Designing a minibinder for an ArsR/SmtB family transcription factor

The target is an ArsR/SmtB family transcription factor from Hyphomicrobiales, or possibly one domain of it.

Target sequence: MNLEEPQALEIFAALSQETRLRMVRALVKAGAEGMAASAVAEAVAVPPSSASFHLAHLERAGLLTSRRESRSIIYSADFSAFSALIEFLMRDCCDGHPDVCLPAIDALSATSCCAPTKDVDQVEETSTLRSNVA

Starting design: SLPPNSPEARALILQFLLGGLEYIKALLLWVQFRAELRKAGGDPEAIARIKRRYVRRFREVLSPEEAARVERLINQ

The predicted pose of the binder on its target:
Amino acid sequence: MNLEEPQALEIFAALSQETRLRMVRALVKAGAEGMAASAVAEAVAVPPSSASFHLAHLERAGLLTSRRESRSIIYSADFSAFSALIEFLMRDCCDGHPDVCLPAIDALSATSCCAPTKDVDQVEETSTLRSNVA
Amino acid sequence: SLPPNSPEARALILQFLLGGLEYIKALLLWVQFRAELRKAGGDPEAIARIKRRYVRRFREVLSPEEAARVERLINQ
């Protein structure tokens, strides 16, 4: 599935807010099981109404799916949407030339000089294959 | 190219998200910048305006060192 530019812009806009970014991290960590809306609100320490507002935004952007379990709404990260977003960056920004997009990504990270290589040749890291911490 | 549920794809997604709000905002700006350049259709005056606008916007989000690096990329 190829992500188009307008949809990618909506997704990045949805992620460009501190509360929503924290919610997405929690839901990605929770995996396919997901989290009830109330658990998300607790995890990011916001009122239920604020959580409902942000979860709806993230779902409209296509980053979350939801399902009803009894009296609860369970939200889950849509991993296909996140993978499509990353592929959009690699394809659209790089135009088939990773060195165009990767330098821009490196320029956005203050710690890139100390980061391990992006491949599996890392030294005893707890993080996964790549680290772009500012 | 990566399967969406693979350990490699999930690791990349988490790494991407841990880059932080500043990083995500910078990526949004970059995508917006390229989208506006495409709409300019090669008009040199519009391109110059777009480049100046986005250099300013990147400076508002990034450290001076990172903003200078992005400015060099924009002007190449």

The 76-residue binder meets a largely helical surface, mainly through its first two helices. Helix 1 lies against target Val24, Arg25, Val28, Phe82 and Ile86. Helix 2 runs past target Leu15, Phe12 and Leu9, ending with arginines beside target Glu5 and Asp92. Nothing here has been measured: every structure and outcome is a computed prediction.

Each round makes replacements in the working design, the best binder so far.

Problem. Binder Val31, in helix 2, packs against target Leu9, Phe12 and Phe88. Is the V31W variant predicted to be a stronger or weaker binder than the starting design?

Solution. Much weaker, with no reliable placement on the target. A space that suits valine probably cannot hold tryptophan's double ring. Val31 stays.

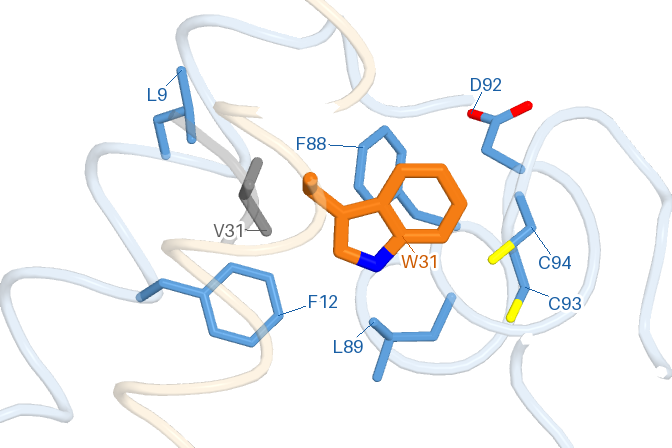
V31W near target Leu9, Phe12 and Phe88, with the old side chain gray, the new one orange and target residues blue. Only one of the repeated predictions is pictured each time, with dashes for its possible hydrogen bonds; the text follows the consensus of the predictions, so the two can differ.

Problem. Binder Ile24, in helix 2, touches target Leu15 and Leu21. Assume I24M is introduced. Is binding predicted to drop?

Solution. No, it is predicted to rise. Met24 keeps both neighbors and adds a hydrogen bond to the backbone of target Ser16. Its flexible, unbranched chain may settle more easily here. This becomes the working design.

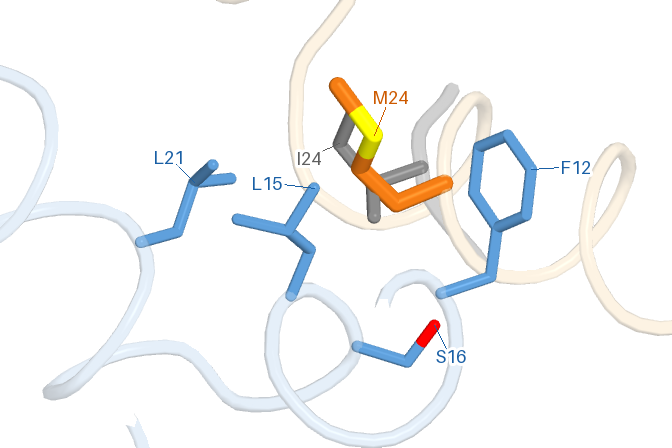
I24M near target Leu15, Ser16 and Leu21.

Problem. Binder Leu12, in helix 1, only grazes target Ile86. Should the L12M variant be considered a predicted downgrade from the working design?

Solution. No, essentially a lateral move, and it is not kept. Methionine rests more fully on Ile86, but a salt bridge from binder Arg34 to target Asp95 disappears, as does binder Leu73's contact with target Asp99. Gain and loss may cancel.

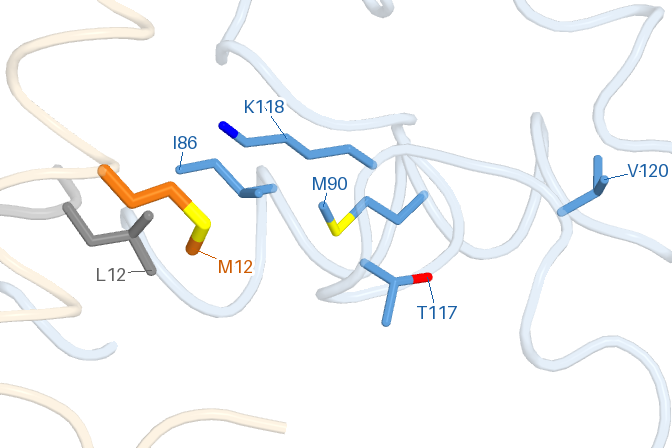
L12M near target Ile86 and Met90.

Problem. Binder Trp30, in helix 2, leans on target Val100. Is predicted binding preserved, improved or reduced following W30Y?

Solution. Preserved. Tyrosine holds Val100 and also reaches target Asp92. Elsewhere, binder Ser1 gains a hydrogen bond to target Glu87, while binder Ala35 leaves target Glu5. The smaller ring seems adequate without being an advantage, so Trp30 remains.

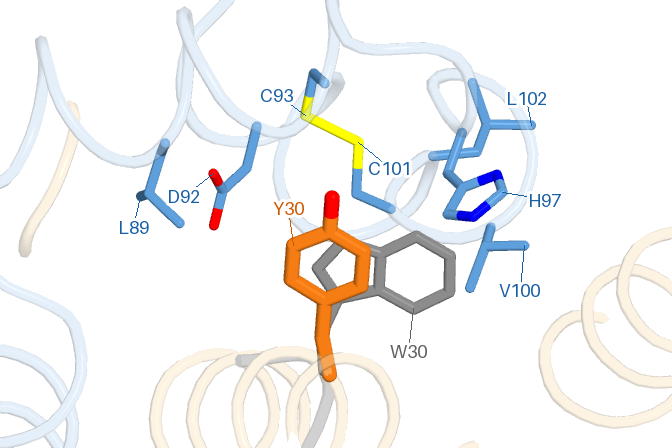
W30Y near target Asp92 and Val100.

Problem. Binder Asn5, in the opening loop, touches target Phe79. In helix 2, Tyr23 contacts target Ile105 and Leu108, and Leu28 contacts target Phe12 and Ala13. Is N5E/Y23R/L28F expected to bind more strongly or more weakly than the working design?

Solution. Far more weakly, and no convincing complex forms. New charges beside nonpolar residues could be responsible, as could the rigid ring at 28, but the effects cannot be separated. All are discarded.

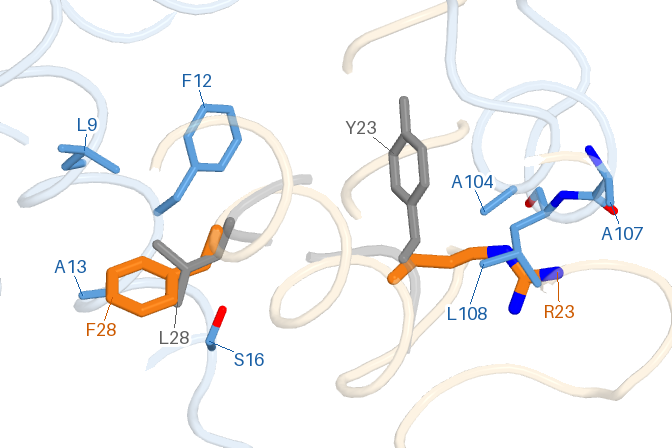
Y23R and L28F overlaid on the earlier pose, near target Phe12, Ala13 and Leu108.

Problem. Binder Glu8, in helix 1, has no lasting target contact. Leu17 in that helix packs against target Val24, Arg25 and Val28, with a backbone hydrogen bond to Arg25, while Trp30 touches target Val100. Suppose we make E8L/L17I/W30F. Does predicted binding fall?

Solution. Yes, sharply, and the set is dropped. Leu8 stays clear of the target, Ile17 keeps the same partners, and Phe30 moves to target Cys93 and Cys101. These contacts do not readily explain so large a loss.

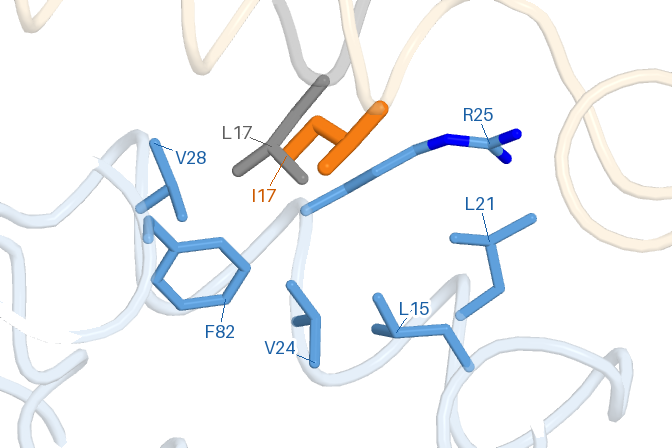
L17I near target Val24, Arg25 and Val28.

Problem. Binder Glu8 still lacks a steady partner on the target. Would E8Q count as a predicted downgrade?

Solution. No, it is about level, and Glu8 stays. Glutamine finds no partner either, although binder Tyr23 picks up target Pro103 and a hydrogen bond to the backbone of target Ala104. The charge at 8 appears to matter little.

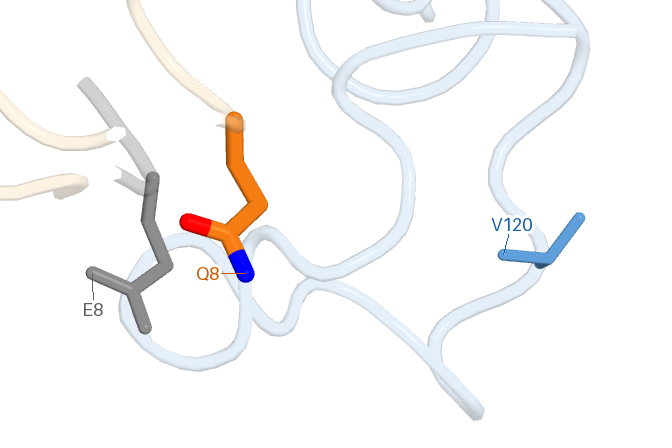
E8Q with target Val120.

Problem. Binder Leu12 brushes target Ile86, Leu28 lies on target Phe12 and Ala13, and Ala35, in helix 2, touches target Glu5. Does L12M/L28R/A35R preserve, improve or reduce predicted binding?

Solution. It improves it, and all three enter the working design. Met12 packs on Ile86, and each arginine keeps its predecessor's partners. Binder Val31 gains target Glu5, while Pro4 loses target Phe79 and Ser80, and Met24 loses its hydrogen bond.

Since L12M alone was neutral, the arginines or the combination probably supply the gain. Arginine's long stem can cover a nonpolar surface, and a positive charge at 35 should suit target Glu5.

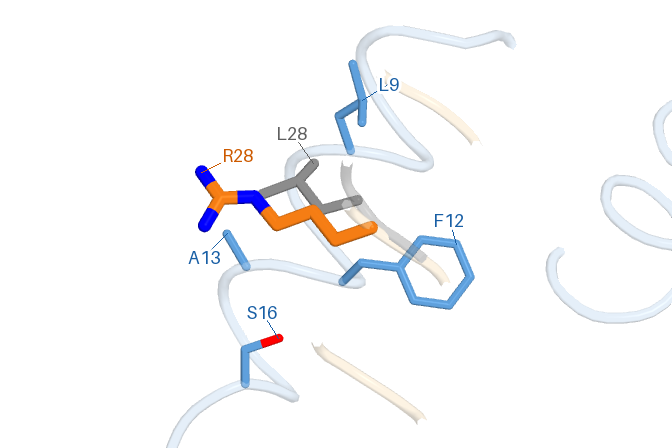
L28R near target Phe12 and Ala13.

Problem. Binder Leu18, in helix 1, skims target Val123, and loop residue Gly20 skims target Leu21 and Arg25. Leu73, in helix 4, rests on target Val100 and Pro103. Is L18H/G20F/L73Q a stronger or weaker predicted binder?

Solution. Much weaker, without a dependable pose, so it is rejected. Phenylalanine may crowd the turn between helices 1 and 2, and glutamine may weaken a nonpolar contact, though no single replacement can be blamed.

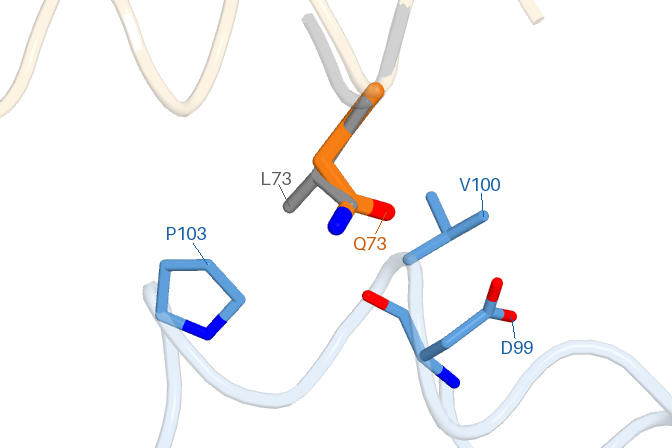
L73Q overlaid on the earlier pose, near target Asp99, Val100 and Pro103.

Problem. Binder Leu2, in the opening loop, makes no steady target contact. In helix 1, Leu14 touches target Val28 and Lys29, and Leu18 grazes target Val123. Leu21, in helix 2, meets target Ser16 and Gln17. Assume L2P/L14E/L18E/L21V is introduced. Is binding predicted to drop?

Solution. No, it is predicted to rise, and all four are carried forward. Pro2 stays off the target, Glu14 retains Val28, and binder Glu18 lightly touches target Arg25. Val21 adds target Glu18 and Leu21 to its neighbors. Binder Lys25 gains target Ser16, while Arg10 loses target Val28 and Met24 loses target Leu21.

The compact valine may nestle closer, and the glutamates may complement target Arg25 and Lys29, although no salt bridge appears. The credit belongs to the set.

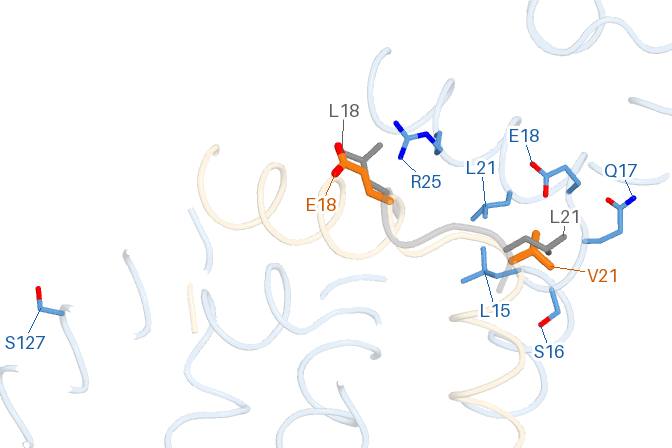
L18E and L21V near target Ser16, Gln17, Glu18, Leu21 and Arg25.

Problem. Binder Ile13, in helix 1, packs against target Val28, Phe79 and Phe82. Gln32, in helix 2, touches target Leu9, and Arg69, in helix 4, has no regular target contact. Is I13P/Q32E/R69I predicted to be a downgrade?

Solution. Yes, a downgrade, and it is set aside. Pro13 and Glu32 keep the same partners, and Ile69 gains none. However, binder Leu17 slips from target Val28 toward target Leu15 and Phe82. Proline lacks the backbone hydrogen a helix relies on and may distort helix 1, though it is not tested alone.

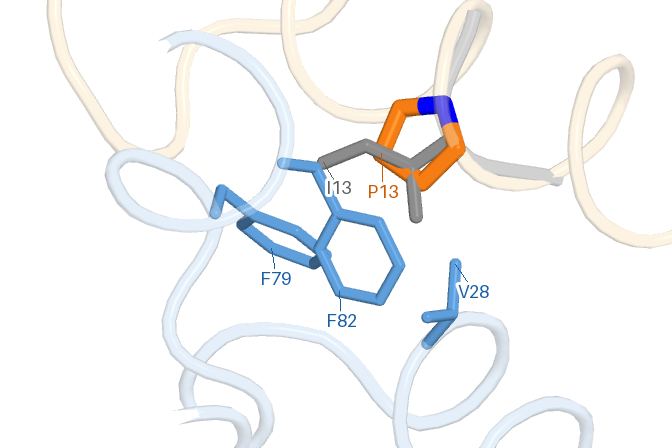
I13P near target Val28, Phe79 and Phe82, with the old binder overlaid on the new pose.

Problem. Binder Arg28 lies across target Phe12 and Ala13. Is predicted binding preserved, improved or reduced by R28Y?

Solution. Preserved, and Arg28 is retained. Tyrosine covers the same residues plus target Leu9, so a positive charge seems unnecessary here. This also makes ring size alone a less likely explanation for the loss with N5E/Y23R/L28F.

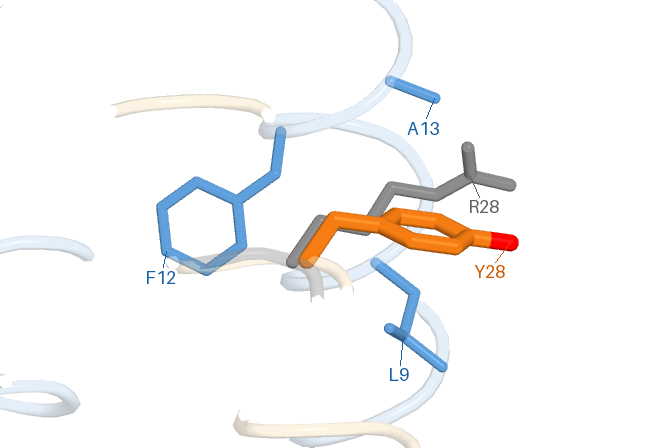
R28Y near target Leu9, Phe12 and Ala13.

Problem. Binder Phe16, in helix 1, sits on target Leu85 and Ile86. Leu17 contacts target Val24, Arg25 and Val28, and Arg69 has no steady partner. Should F16Y/L17I/R69G bind more strongly or more weakly in the model?

Solution. More weakly, so the working design stands. The binder shifts, and Tyr16 trades its position's former partners for target Leu89. Ile17 keeps its neighbors and forms a backbone hydrogen bond to Arg25, Gly69 grazes target Ala107, and Trp30 loses target Val100.

A hydroxyl may fit poorly in the nonpolar site at 16, and glycine may loosen helix 4. L17I has now appeared in two losing sets, which casts suspicion on it without proving anything.

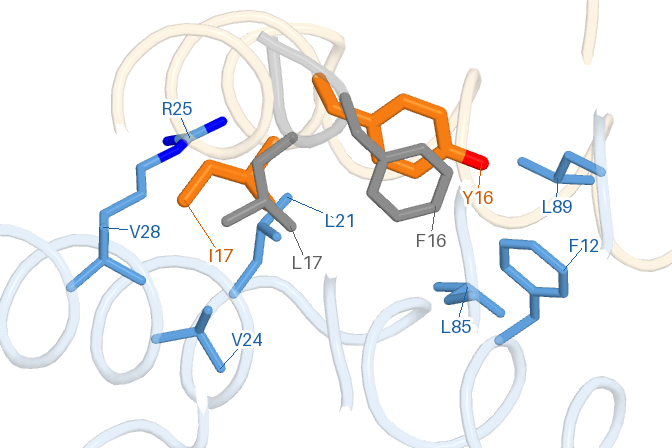
F16Y and L17I near target Val24, Arg25, Val28, Leu85 and Leu89.

Problem. In helix 1, binder Arg10 touches target Phe79, Glu14 touches target Val28, and Gln15 touches target Ala107. Arg69 remains without a steady partner. If we make R10Y/E14Y/Q15V/R69D, does predicted binding decline?

Solution. Yes, and none is kept. Tyr10 holds Phe79, but Tyr14 moves to target Lys29, and binder Asn5 loses Phe79. Val15 only brushes target Leu108, as Asp69 does target Pro103. Thinner packing along helix 1 may contribute.

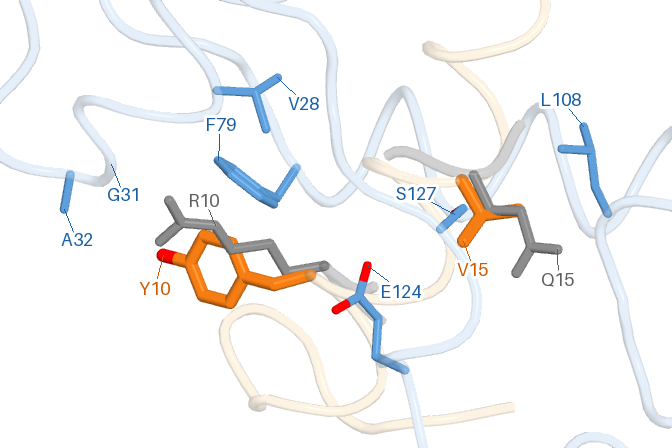
R10Y and Q15V near target Phe79 and Leu108.

Problem. Binder Arg10 contacts target Phe79, and binder Glu18 grazes target Arg25. Val21 sits against target Ser16, Gln17, Glu18 and Leu21, while Leu27, in helix 2, packs on target Phe12 and Leu89. Should R10V/E18Y/V21W/L27E be considered a predicted downgrade?

Solution. Yes, a severe one, with no trustworthy pose, and it is discarded. Glutamate at 27 would put a charge between hydrophobic residues, and tryptophan may overfill the site at 21. Either is plausible, but neither is isolated.

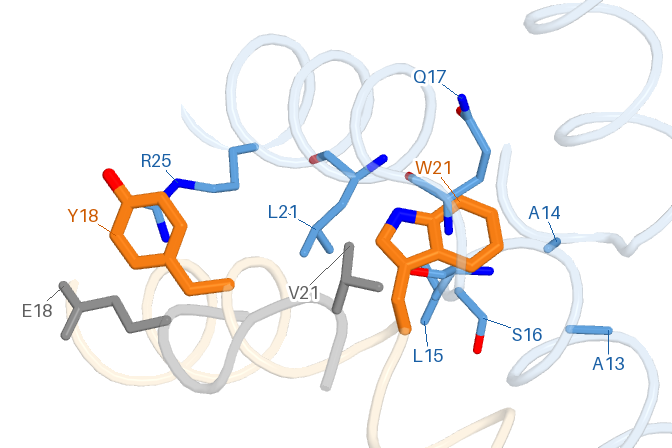
E18Y and V21W overlaid on the earlier pose, near target Ser16, Gln17, Leu21 and Arg25.

Problem. Binder Met12 packs on target Ile86, Leu17 on target Val24, Arg25 and Val28, and Leu73 on target Asp99 and Val100. Loop residue Leu62 has no lasting target contact. Does M12I/L17N/L62M/L73Y leave predicted binding preserved, improved or reduced?

Solution. Greatly reduced, so it is not adopted. Asn17 makes a backbone hydrogen bond to Arg25 but loses all of leucine's packing, and Ile12 hardly reaches Ile86. Met62 stays clear, while Tyr73 adds target Pro103. Losing hydrophobic cover at 17 is the likeliest cause, although the other replacements may contribute.

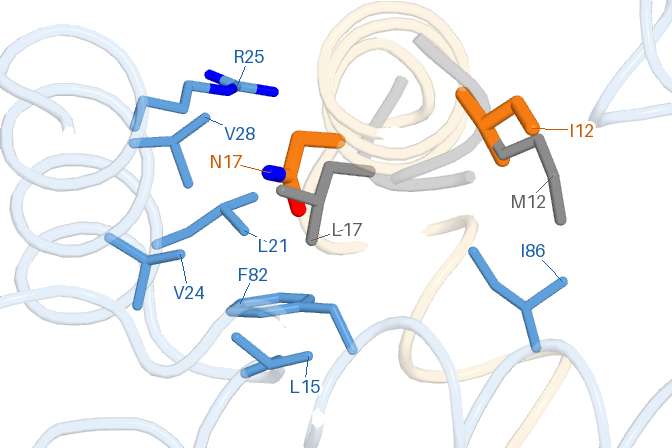
M12I and L17N near target Val24, Arg25, Val28 and Ile86.

Problem. Binder Met12 contacts target Ile86, Val21 contacts target Ser16 through Glu18 and Leu21, Met24 contacts target Leu15, and Arg35 contacts target Glu5. Is M12L/V21L/M24I/R35A, which restores starting residues, a stronger or weaker predicted binder?

Solution. Weaker, and the working design holds. Leu12 only grazes Ile86, and binder Leu21 does not reach target Leu21. Ile24 and Ala35 keep their partners, but binder Val31 loses target Glu5. This supports the four adopted residues as a group, without showing each one's share.

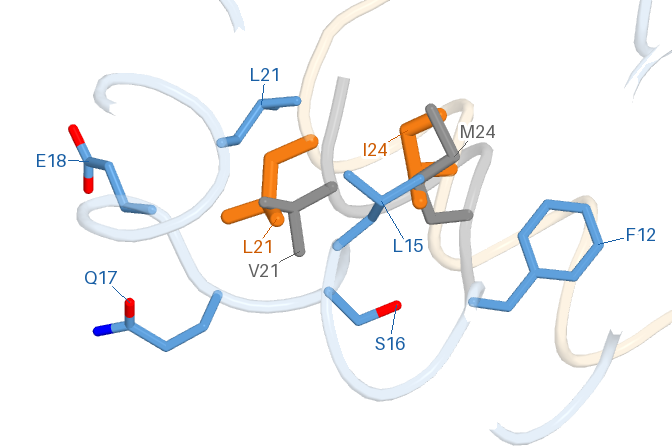
V21L and M24I near target Leu15, Ser16, Gln17, Glu18 and Leu21.

The best design overall comes from round 10 and carries L2P/L12M/L14E/L18E/L21V/I24M/L28R/A35R. It is predicted to bind far better than the start, with a confidently modelled interface.

Final design: SPPPNSPEARAMIEQFLEGGVEYMKALRLWVQFRRELRKAGGDPEAIARIKRRYVRRFREVLSPEEAARVERLINQ

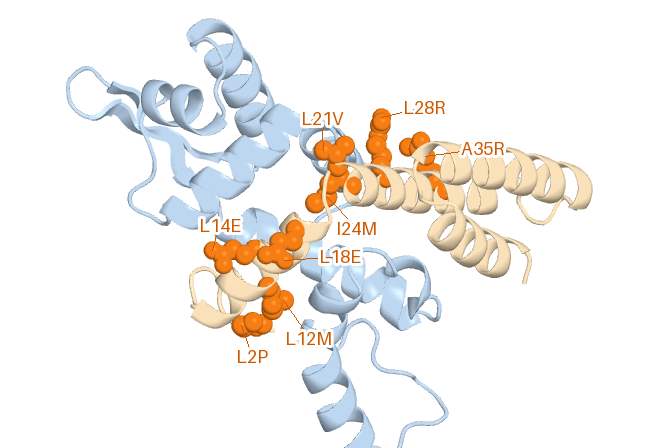
The final complex, with the target pale blue, the binder pale orange and side chains that differ from the start as orange spheres.

For this target, the predictions favor a hydrophobic face spread across two binder helices. In helix 1, Ile13, Phe16 and Leu17 cover target Val24, Val28, Phe82, Leu85 and Ile86. In helix 2, a compact Val21 fits beside target Ser16 and Gln17, a flexible Met24 meets target Leu15, and Leu27 and Val31 cover target Phe12, Leu89, Leu9 and Phe88. Only I24M improves the prediction as a lone replacement.

Around that face, the predictions favor arginines at binder positions 34, 35 and 38 toward target Asp92 and Glu5, and glutamates at 14 and 18 near target Arg25 and Lys29, although these charges are not tested individually. There is latitude for leucine or methionine at 12, arginine or tyrosine at 28, and tryptophan or tyrosine at 30.

The clearest thing to avoid is tryptophan's bulk at binder position 31. Less certainly, since the evidence comes from combined replacements, the predictions disfavor large rings at 20 and 21, proline at 13, replacing Leu17 or Tyr23, and polar or charged groups at 16 and 27.